# Antibody Fv variants against a bacterial DUF1272 domain-containing protein

Target, a DUF1272 domain-containing protein (residues unprefixed): MKKKISLQLLTQIGMLEIRPTCEHCNKALPYNSKEAMICTFECTFCKDCVDYVLQLVCPNCGGDFQPRPIRPSHLLSKYPVSAKTVYKPVNVEAHLKSINKT

Starting Fv (heavy chain H:, light chain L:, each numbered sequentially): VH: EVQLVQSGAEVKKPGSSVKVSCKASGGNFREGHTSWVRQAPGQGLEWMGVIILSVDFINYAQKFQGRVTITADESTSTAYMELSSLRSEDTAVYYCARPEDYLITTRYWGQGTLVTVSS VL: NFMLTQPHSVSESPGKTVTISCTRSSGDIDSDRLQWYQQRPGSAPTTVIYEGDKRFSGVPDRFSGSIDSSSNSASLTISGLKTEDEADYYCQSLDSSTRTHVFGGGTKLTVL

Predicted complex (target, then binder):
């Protein structure tokens, strides 16, 4: 009992956060979305934003993006998606200036 | 699935404009890109531009900058491509294309619209 | 700003295998943003491969895509060639620096 840390506590500290929406355009990105993209700090954007708006560069950390892995559906009741909704539309002109002058 | 129906063939004079429509049925029109691609007789595919309503994005190939205008009407699920200052070299089949609902990759193509520019 | 270079034409006999190349001129080839289209004479294009190697349902599994990072190229491979495969084939990729799409010049496949 004392040696076992709650799995829910561990999942909040060290588990991939599945955010339900795109930070820029607020598009729904459910757990099985094939278009959800994450940076190294798990900022979440849809693929259209990454490809057409962000030029593949995260506006928050300056890093790249990878497809978000899909959590197996049978694990969702125990390890649900995040309730954290982030809507922070990017200043696109400023972002593009900071990474590219072409 | 998604079906794209384009407006009919047009014959235009040099210096005029043409506006081609592309009505989508099925899918979520606001999400995903609508691209316009043309093909001159005996030539390859040439990308003209794109509109994506959900992210407020419009862009054009440099070749068409200043002559092409791409718009969309969400209420009718219809995209439009207008090409102005037409020349004989603009004679081509014009296609619209859209992705599958949850993917951003192009899947569905319209039937094409022949625009003939002749004096 | 890059170009995608394809051979102008290829030909092969029914039942054989053909590979069509697509070489990117500058910057690394990006499989996540690379598609292949088939266009039969007089018809609109159809998409056969997306994201480098993925097929839509209804596309025969004899169509396959691959990436070769060392040659900076993509390939479309068609095995068990059928006469119905005679078409023009185009690769396409997103140019992220300009936020535009780039098509290859197209390859005419003749099945003899």

All structures and binding effects described here are predicted by computation rather than measured.

## 1. L:R33F/L:L94R

In the starting design, the first incumbent, L:R33 forms a salt bridge with target D51, touches L56 and lies near the like-charged K47. L:L94 also rests against D51. The predicted consequence of swapping both is a loss in binding. No reliable pose emerges, but removing the salt bridge may contribute.

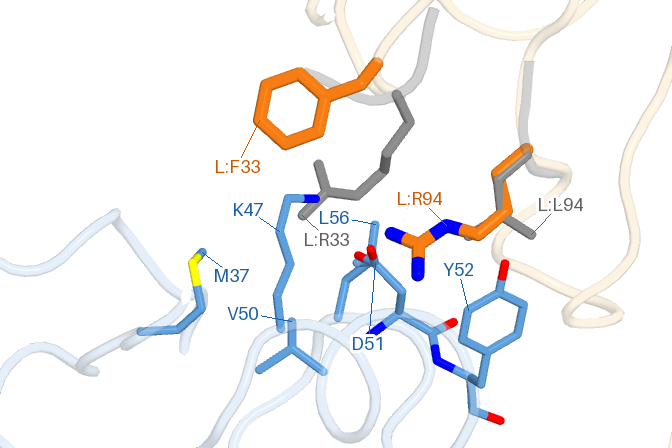
L:R33F/L:L94R laid onto the starting pose near K47, D51 and L56, with old side chains gray, new ones orange and target residues blue. Each close-up shows one of several predicted models, with close polar atoms joined by dashes; the text counts only contacts that most of the models share.

## 2. H:I104T/L:S96H

H:I104 in CDR-H3 contacts D51, and L:S96 in CDR-L3 contacts L56. In the modelled complex, this variant binds more favorably than the incumbent and replaces it. H:T104 now lies against K47, while L:H96 touches D51 and L56 and makes a backbone hydrogen bond to Q55. L:E51 gains a salt bridge with K47, although L:H101 loses its packing against Y52. Threonine may suit this charged patch better than isoleucine, but neither swap can be credited alone.

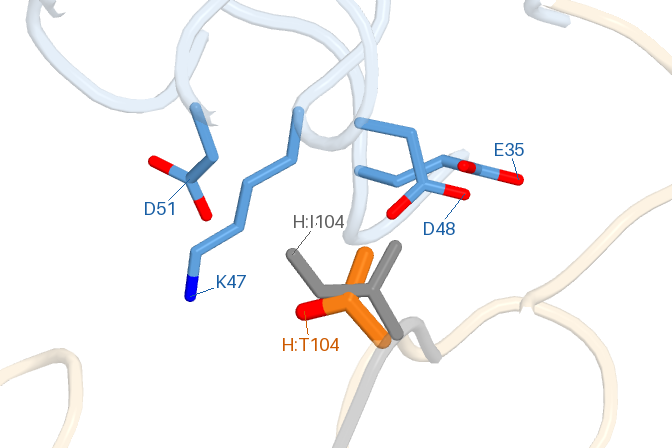
H:I104T beside target E35, K47, D48 and D51.

## 3. H:V55I

H:V55 in CDR-H2 sits against C25, C49 and V53. Consider isoleucine here, which is predicted to improve binding and is carried forward. H:I55 reaches C25, D48, Y52 and V53, so the extra carbon probably fills this largely nonpolar site more completely.

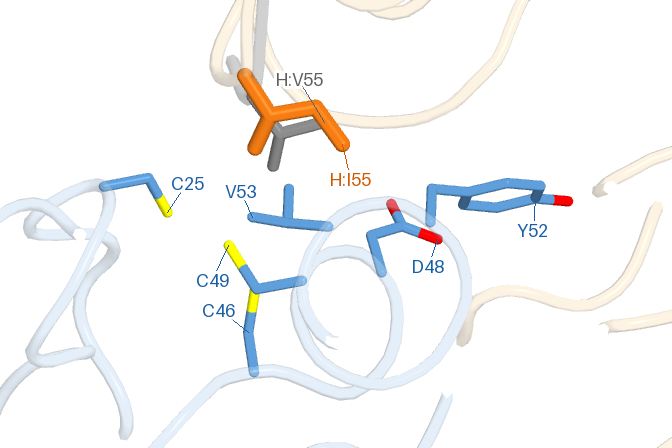
H:V55I among target C25, D48, C49, Y52 and V53.

## 4. H:I52L

H:I52, also in CDR-H2, contacts D48 and Y52. For complex formation, the computed result of leucine is a loss. H:L52 retains only D48, H:I55 loses its own D48 contact, and the salt bridge from H:E31 to K27 breaks. Branching near the backbone seems to fit this position better.

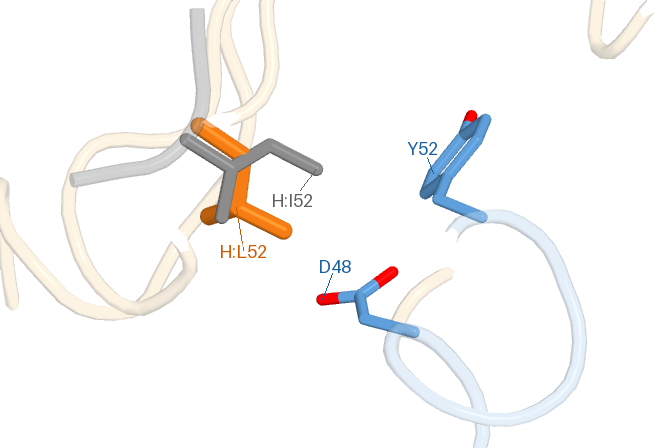
H:I52L beside target D48 and Y52.

## 5. H:G32R

H:G32 in CDR-H1 only grazes D48. As modelled, the arginine variant binds less favorably than the incumbent. H:R32 pairs with E35 but brings positive charge close to K27, which loses its bridge to H:E31. H:Y102 gains contact with K34, while H:I55 leaves Y52 and H:T104 leaves K47. These disruptions probably outweigh the new ion pair.

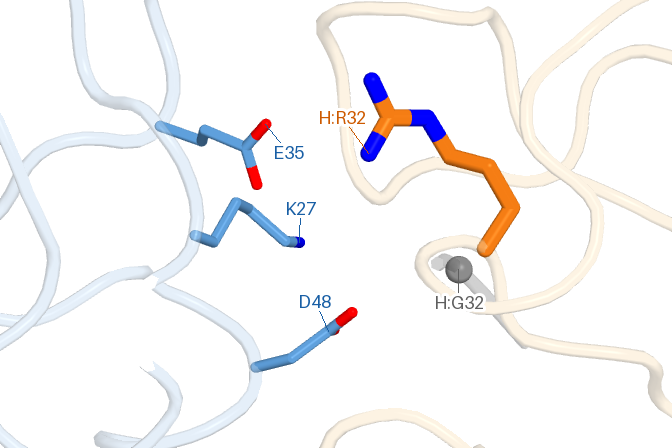
H:G32R near target K27, E35 and D48.

## 6. H:Y102M

H:Y102 in CDR-H3 has only glancing contact with K34 and E35. Consider methionine, which is expected to worsen binding. H:M102 is similarly peripheral, brushing P30, K34 and E35, so the contacts do not explain the decline.

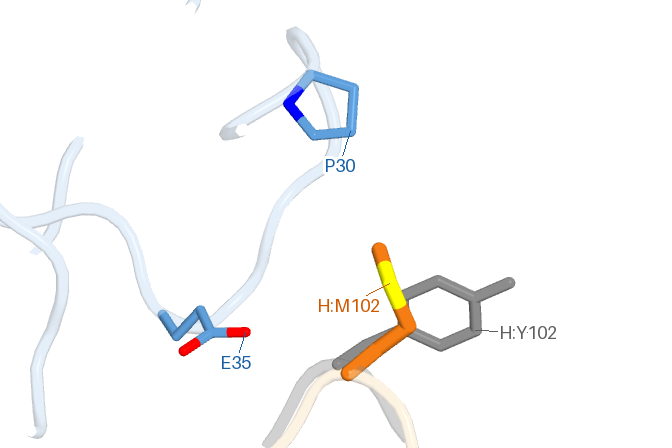
H:Y102M near target P30 and E35.

## 7. H:S54W

H:S54 in CDR-H2 scarcely reaches C25. The predicted effect of tryptophan on complex formation is a loss. H:W54 lies against C25 and K27 and hydrogen-bonds to the C25 backbone, but H:E31 loses its salt bridge and H:I55 loses Y52 and V53. The bulky ring apparently makes its contacts at the expense of more useful ones.

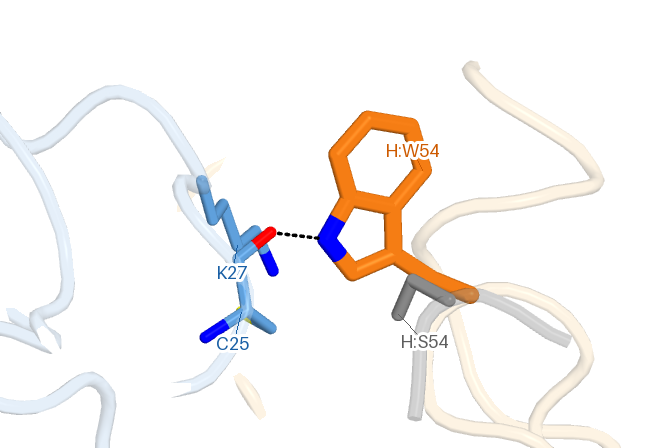
H:S54W beside target C25 and K27.

## 8. H:L103R/L:K54E

H:L103 in CDR-H3 rests on K34, whereas L:K54 in CDR-L2 has no consistent target contact. In the computed complex, this variant binds less favorably than the incumbent. H:R103 makes a backbone hydrogen bond to E35 but places its charge near K34, and L:E54 remains unengaged. Repulsion from K34 is a plausible cause, though the swaps are not separated.

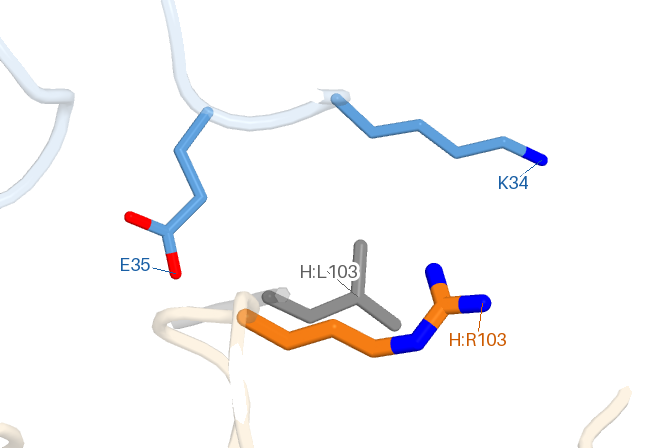
H:L103R beside target K34 and E35.

## 9. H:I55V/H:F57Y

H:I55 contacts C25, D48, Y52 and V53, and its CDR-H2 neighbor H:F57 lies against Y52. Consider this pair of swaps, which is predicted to worsen binding greatly. The pose is too uncertain to assign contacts. Valine gives up the gain of variant 3, and the larger loss here suggests that the tyrosine hydroxyl adds a cost.

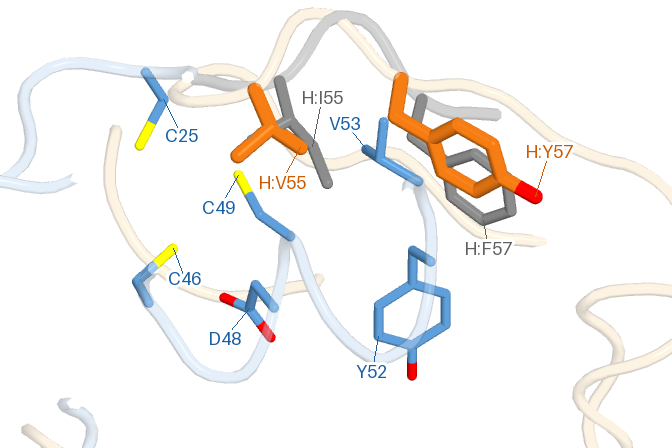
H:I55V/H:F57Y with target C25, D48, C49, Y52 and V53.

## 10. H:F57Q

This swap replaces the H:F57 ring, which contacts Y52, with a polar amide. Its computed consequence for binding is a large loss. H:Q57 still touches Y52 and also reaches V53, but a flexible polar chain is probably a poor substitute for aromatic packing.

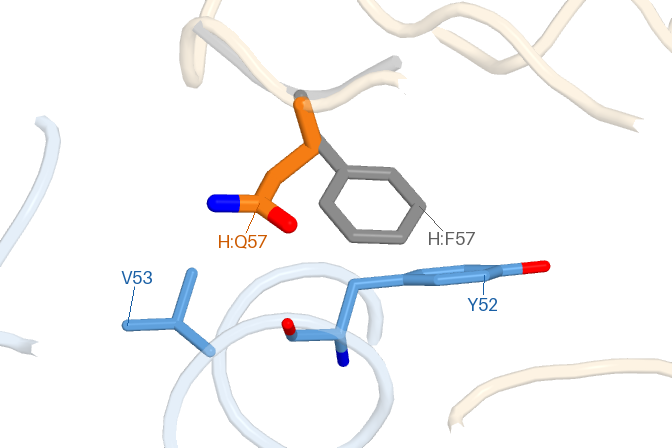
H:F57Q beside target Y52 and V53.

## 11. H:L103K/L:R99S

H:L103 contacts K34, while L:R99 in CDR-L3 touches Y52 and Q55 and hydrogen-bonds to the Y52 backbone. In the model, this variant binds about as favorably as the incumbent, which is retained. H:K103 has no stable contact, and L:S99 keeps both Y52 interactions. L:H96 gains a hydrogen bond to D51, but H:I55 loses Y52, and K47 loses its hydrogen bond with L:D32 and its packing with L:R33. The changes may be minor or may offset one another.

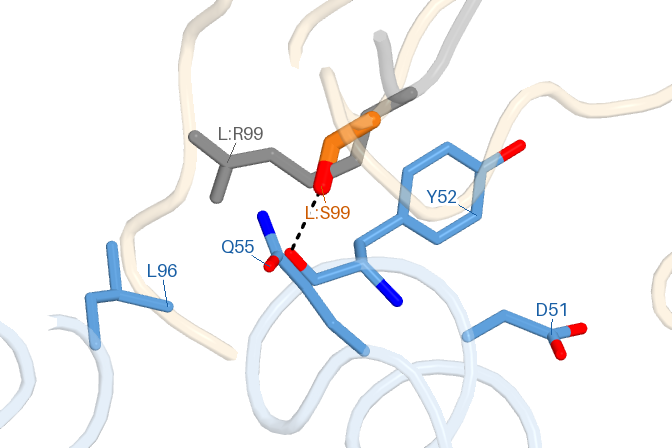
L:R99S near target D51, Y52 and Q55.

## 12. L:D32T

L:D32 in CDR-L1 hydrogen-bonds to K47 through its backbone. Consider threonine, which is predicted to leave binding essentially alone and is not adopted. L:T32 makes the same bond, presumably because it does not depend on the side chain.

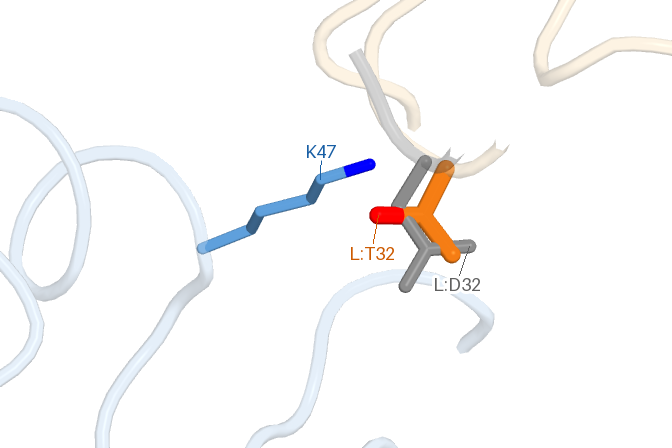
L:D32T beside target K47.

## 13. L:H101W

L:H101 in CDR-L3 hydrogen-bonds to Y52. The expected consequence of tryptophan for complex formation is a loss. L:W101 keeps a hydrogen bond to Y52, but L:L94 no longer packs there, suggesting that the larger ring crowds the site.

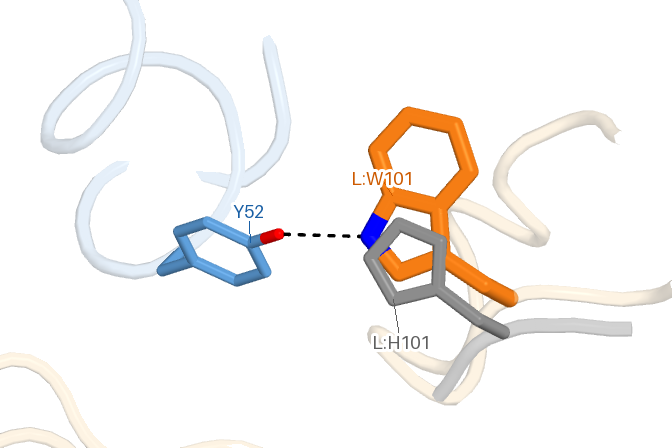
L:H101W beside target Y52.

## 14. H:I55N/H:F57Y

H:I55 and H:F57 both contact Y52, and H:I55 also meets C25, D48 and V53. As modelled, this variant binds far less favorably than the incumbent. H:N55 keeps only V53, while H:Y57 stays on Y52. H:E31 and L:E51 lose their salt bridges, and L:R33 gains one with D48. L:D32 trades its backbone bond to K47 for a salt bridge and approaches the like-charged D51. Added polarity in the nonpolar CDR-H2 cluster is the likely cost, though neither swap is isolated.

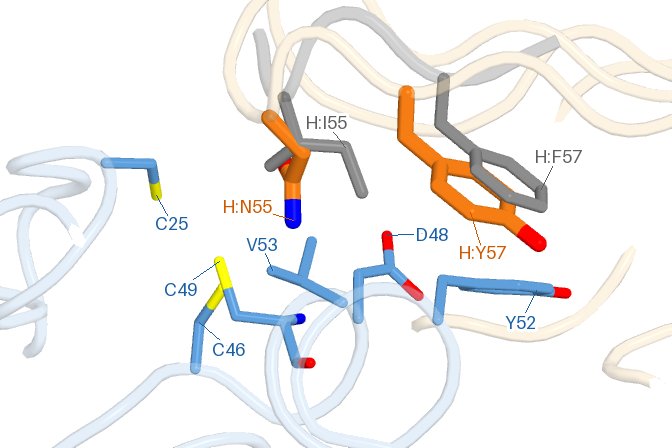
H:I55N/H:F57Y among target C25, D48, C49, Y52 and V53.

## 15. H:E31W

H:E31 in CDR-H1 lies along K27 and forms a salt bridge with it. Consider tryptophan, which is computed to worsen binding. H:W31 packs against C25 and K27, but this extra surface apparently cannot replace the charge pairing.

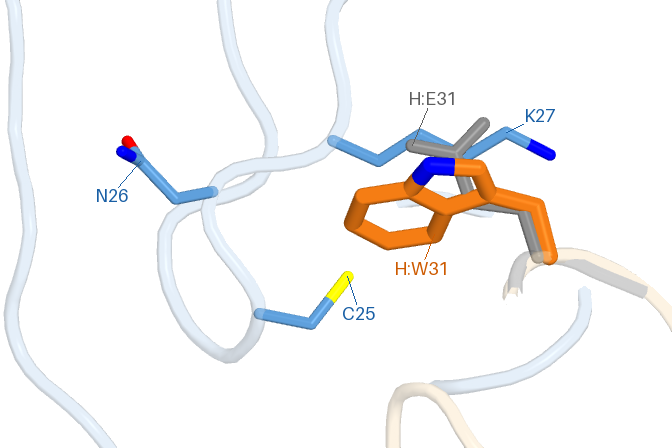
H:E31W near target C25, N26 and K27.

## 16. L:D32I/L:S97I

L:D32 and the CDR-L3 residue L:S97 make backbone hydrogen bonds to K47 and Q55, respectively. The predicted result for binding is no appreciable difference, and the incumbent stays. L:I97 keeps its bond, whereas L:I32 contacts P67 instead. K47 loses its bridge to L:E51 but gains a hydrogen bond from H:T104. L:R33 shifts its packing from K47 to D51 and L56, and H:I55 loses Y52. These exchanges may roughly cancel.

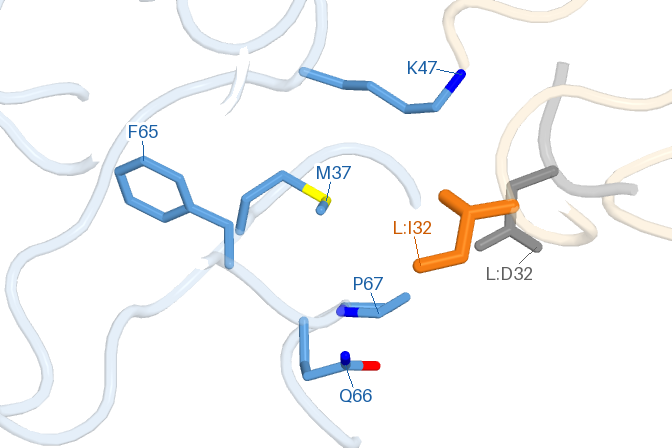
L:D32I near target M37, K47 and P67.

## 17. H:Y102G

This swap removes the H:Y102 side chain, at a position that only skims K34 and E35. In the computed complex, the variant binds far more favorably than the incumbent and takes its place. H:G102 has equally faint contact with both residues, so contacts do not account for the gain. Because methionine fares worse than tyrosine, removing the ring is not sufficient. Glycine's small size or backbone freedom may let CDR-H3 settle with less strain.

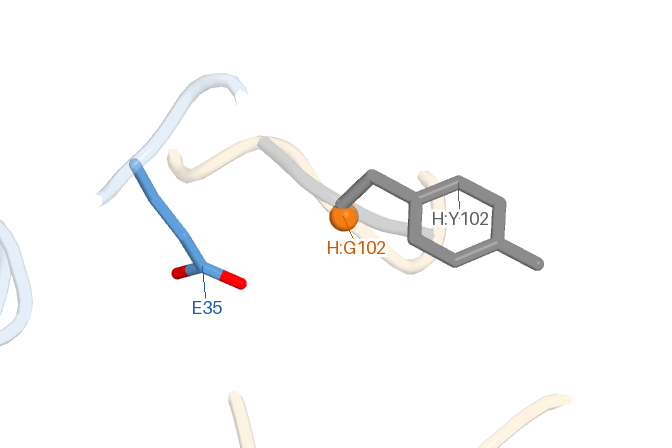
H:Y102G near target E35.

## 18. L:L94I

L:L94 in CDR-L3 packs against D51 and Y52. Consider isoleucine, which is expected to leave binding about the same and is not kept. L:I94 only brushes those residues, H:I52 loses D48 and H:I55 loses C49. A new hydrogen bond from L:H96 to D51 may compensate.

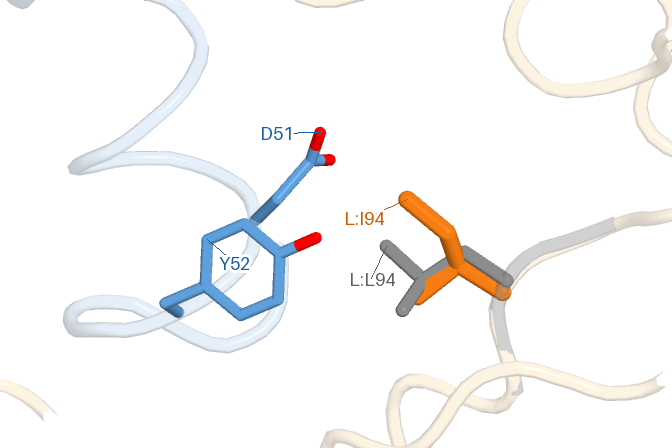
L:L94I beside target D51 and Y52.

## Final design

The best design overall is variant 17, which carries H:V55I/H:Y102G/H:I104T/L:S96H and is predicted to bind far better than the start, with a confidently modelled interface.

Final sequence: VH: EVQLVQSGAEVKKPGSSVKVSCKASGGNFREGHTSWVRQAPGQGLEWMGVIILSIDFINYAQKFQGRVTITADESTSTAYMELSSLRSEDTAVYYCARPEDGLTTTRYWGQGTLVTVSS VL: NFMLTQPHSVSESPGKTVTISCTRSSGDIDSDRLQWYQQRPGSAPTTVIYEGDKRFSGVPDRFSGSIDSSSNSASLTISGLKTEDEADYYCQSLDHSTRTHVFGGGTKLTVL

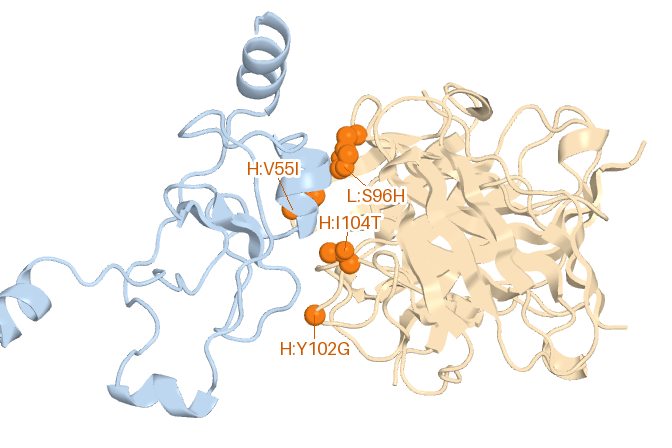
The whole final complex, with the target pale blue, the binder pale orange and side chains that differ from the start as orange spheres.

## What the predictions favor

The predictions favor a close nonpolar fit around target Y52 and its helix, supplied by isoleucines at H:52 and H:55 and phenylalanine at H:57. The light chain adds a hydrogen bond to Y52 from L:H101, where histidine is preferred to tryptophan.

Around this core, they favor an acidic residue at H:31 facing K27. L:R33 pairs with D51 and L:E51 with K47, although neither is tested alone. H:T104 near K47 and D48 and L:H96 near Q55 and L56 are favored as a pair, and glycine is strongly preferred at H:102 despite little contact. L:32, L:97 and L:99 appear more tolerant, and L:94 accepts isoleucine.

The models argue against polar residues in the CDR-H2 cluster, bulky additions at H:32 or H:54, and positive charge held close to K27 or, less certainly, K34. New contacts tend not to help when they displace both the Y52 packing and the K27 salt bridge.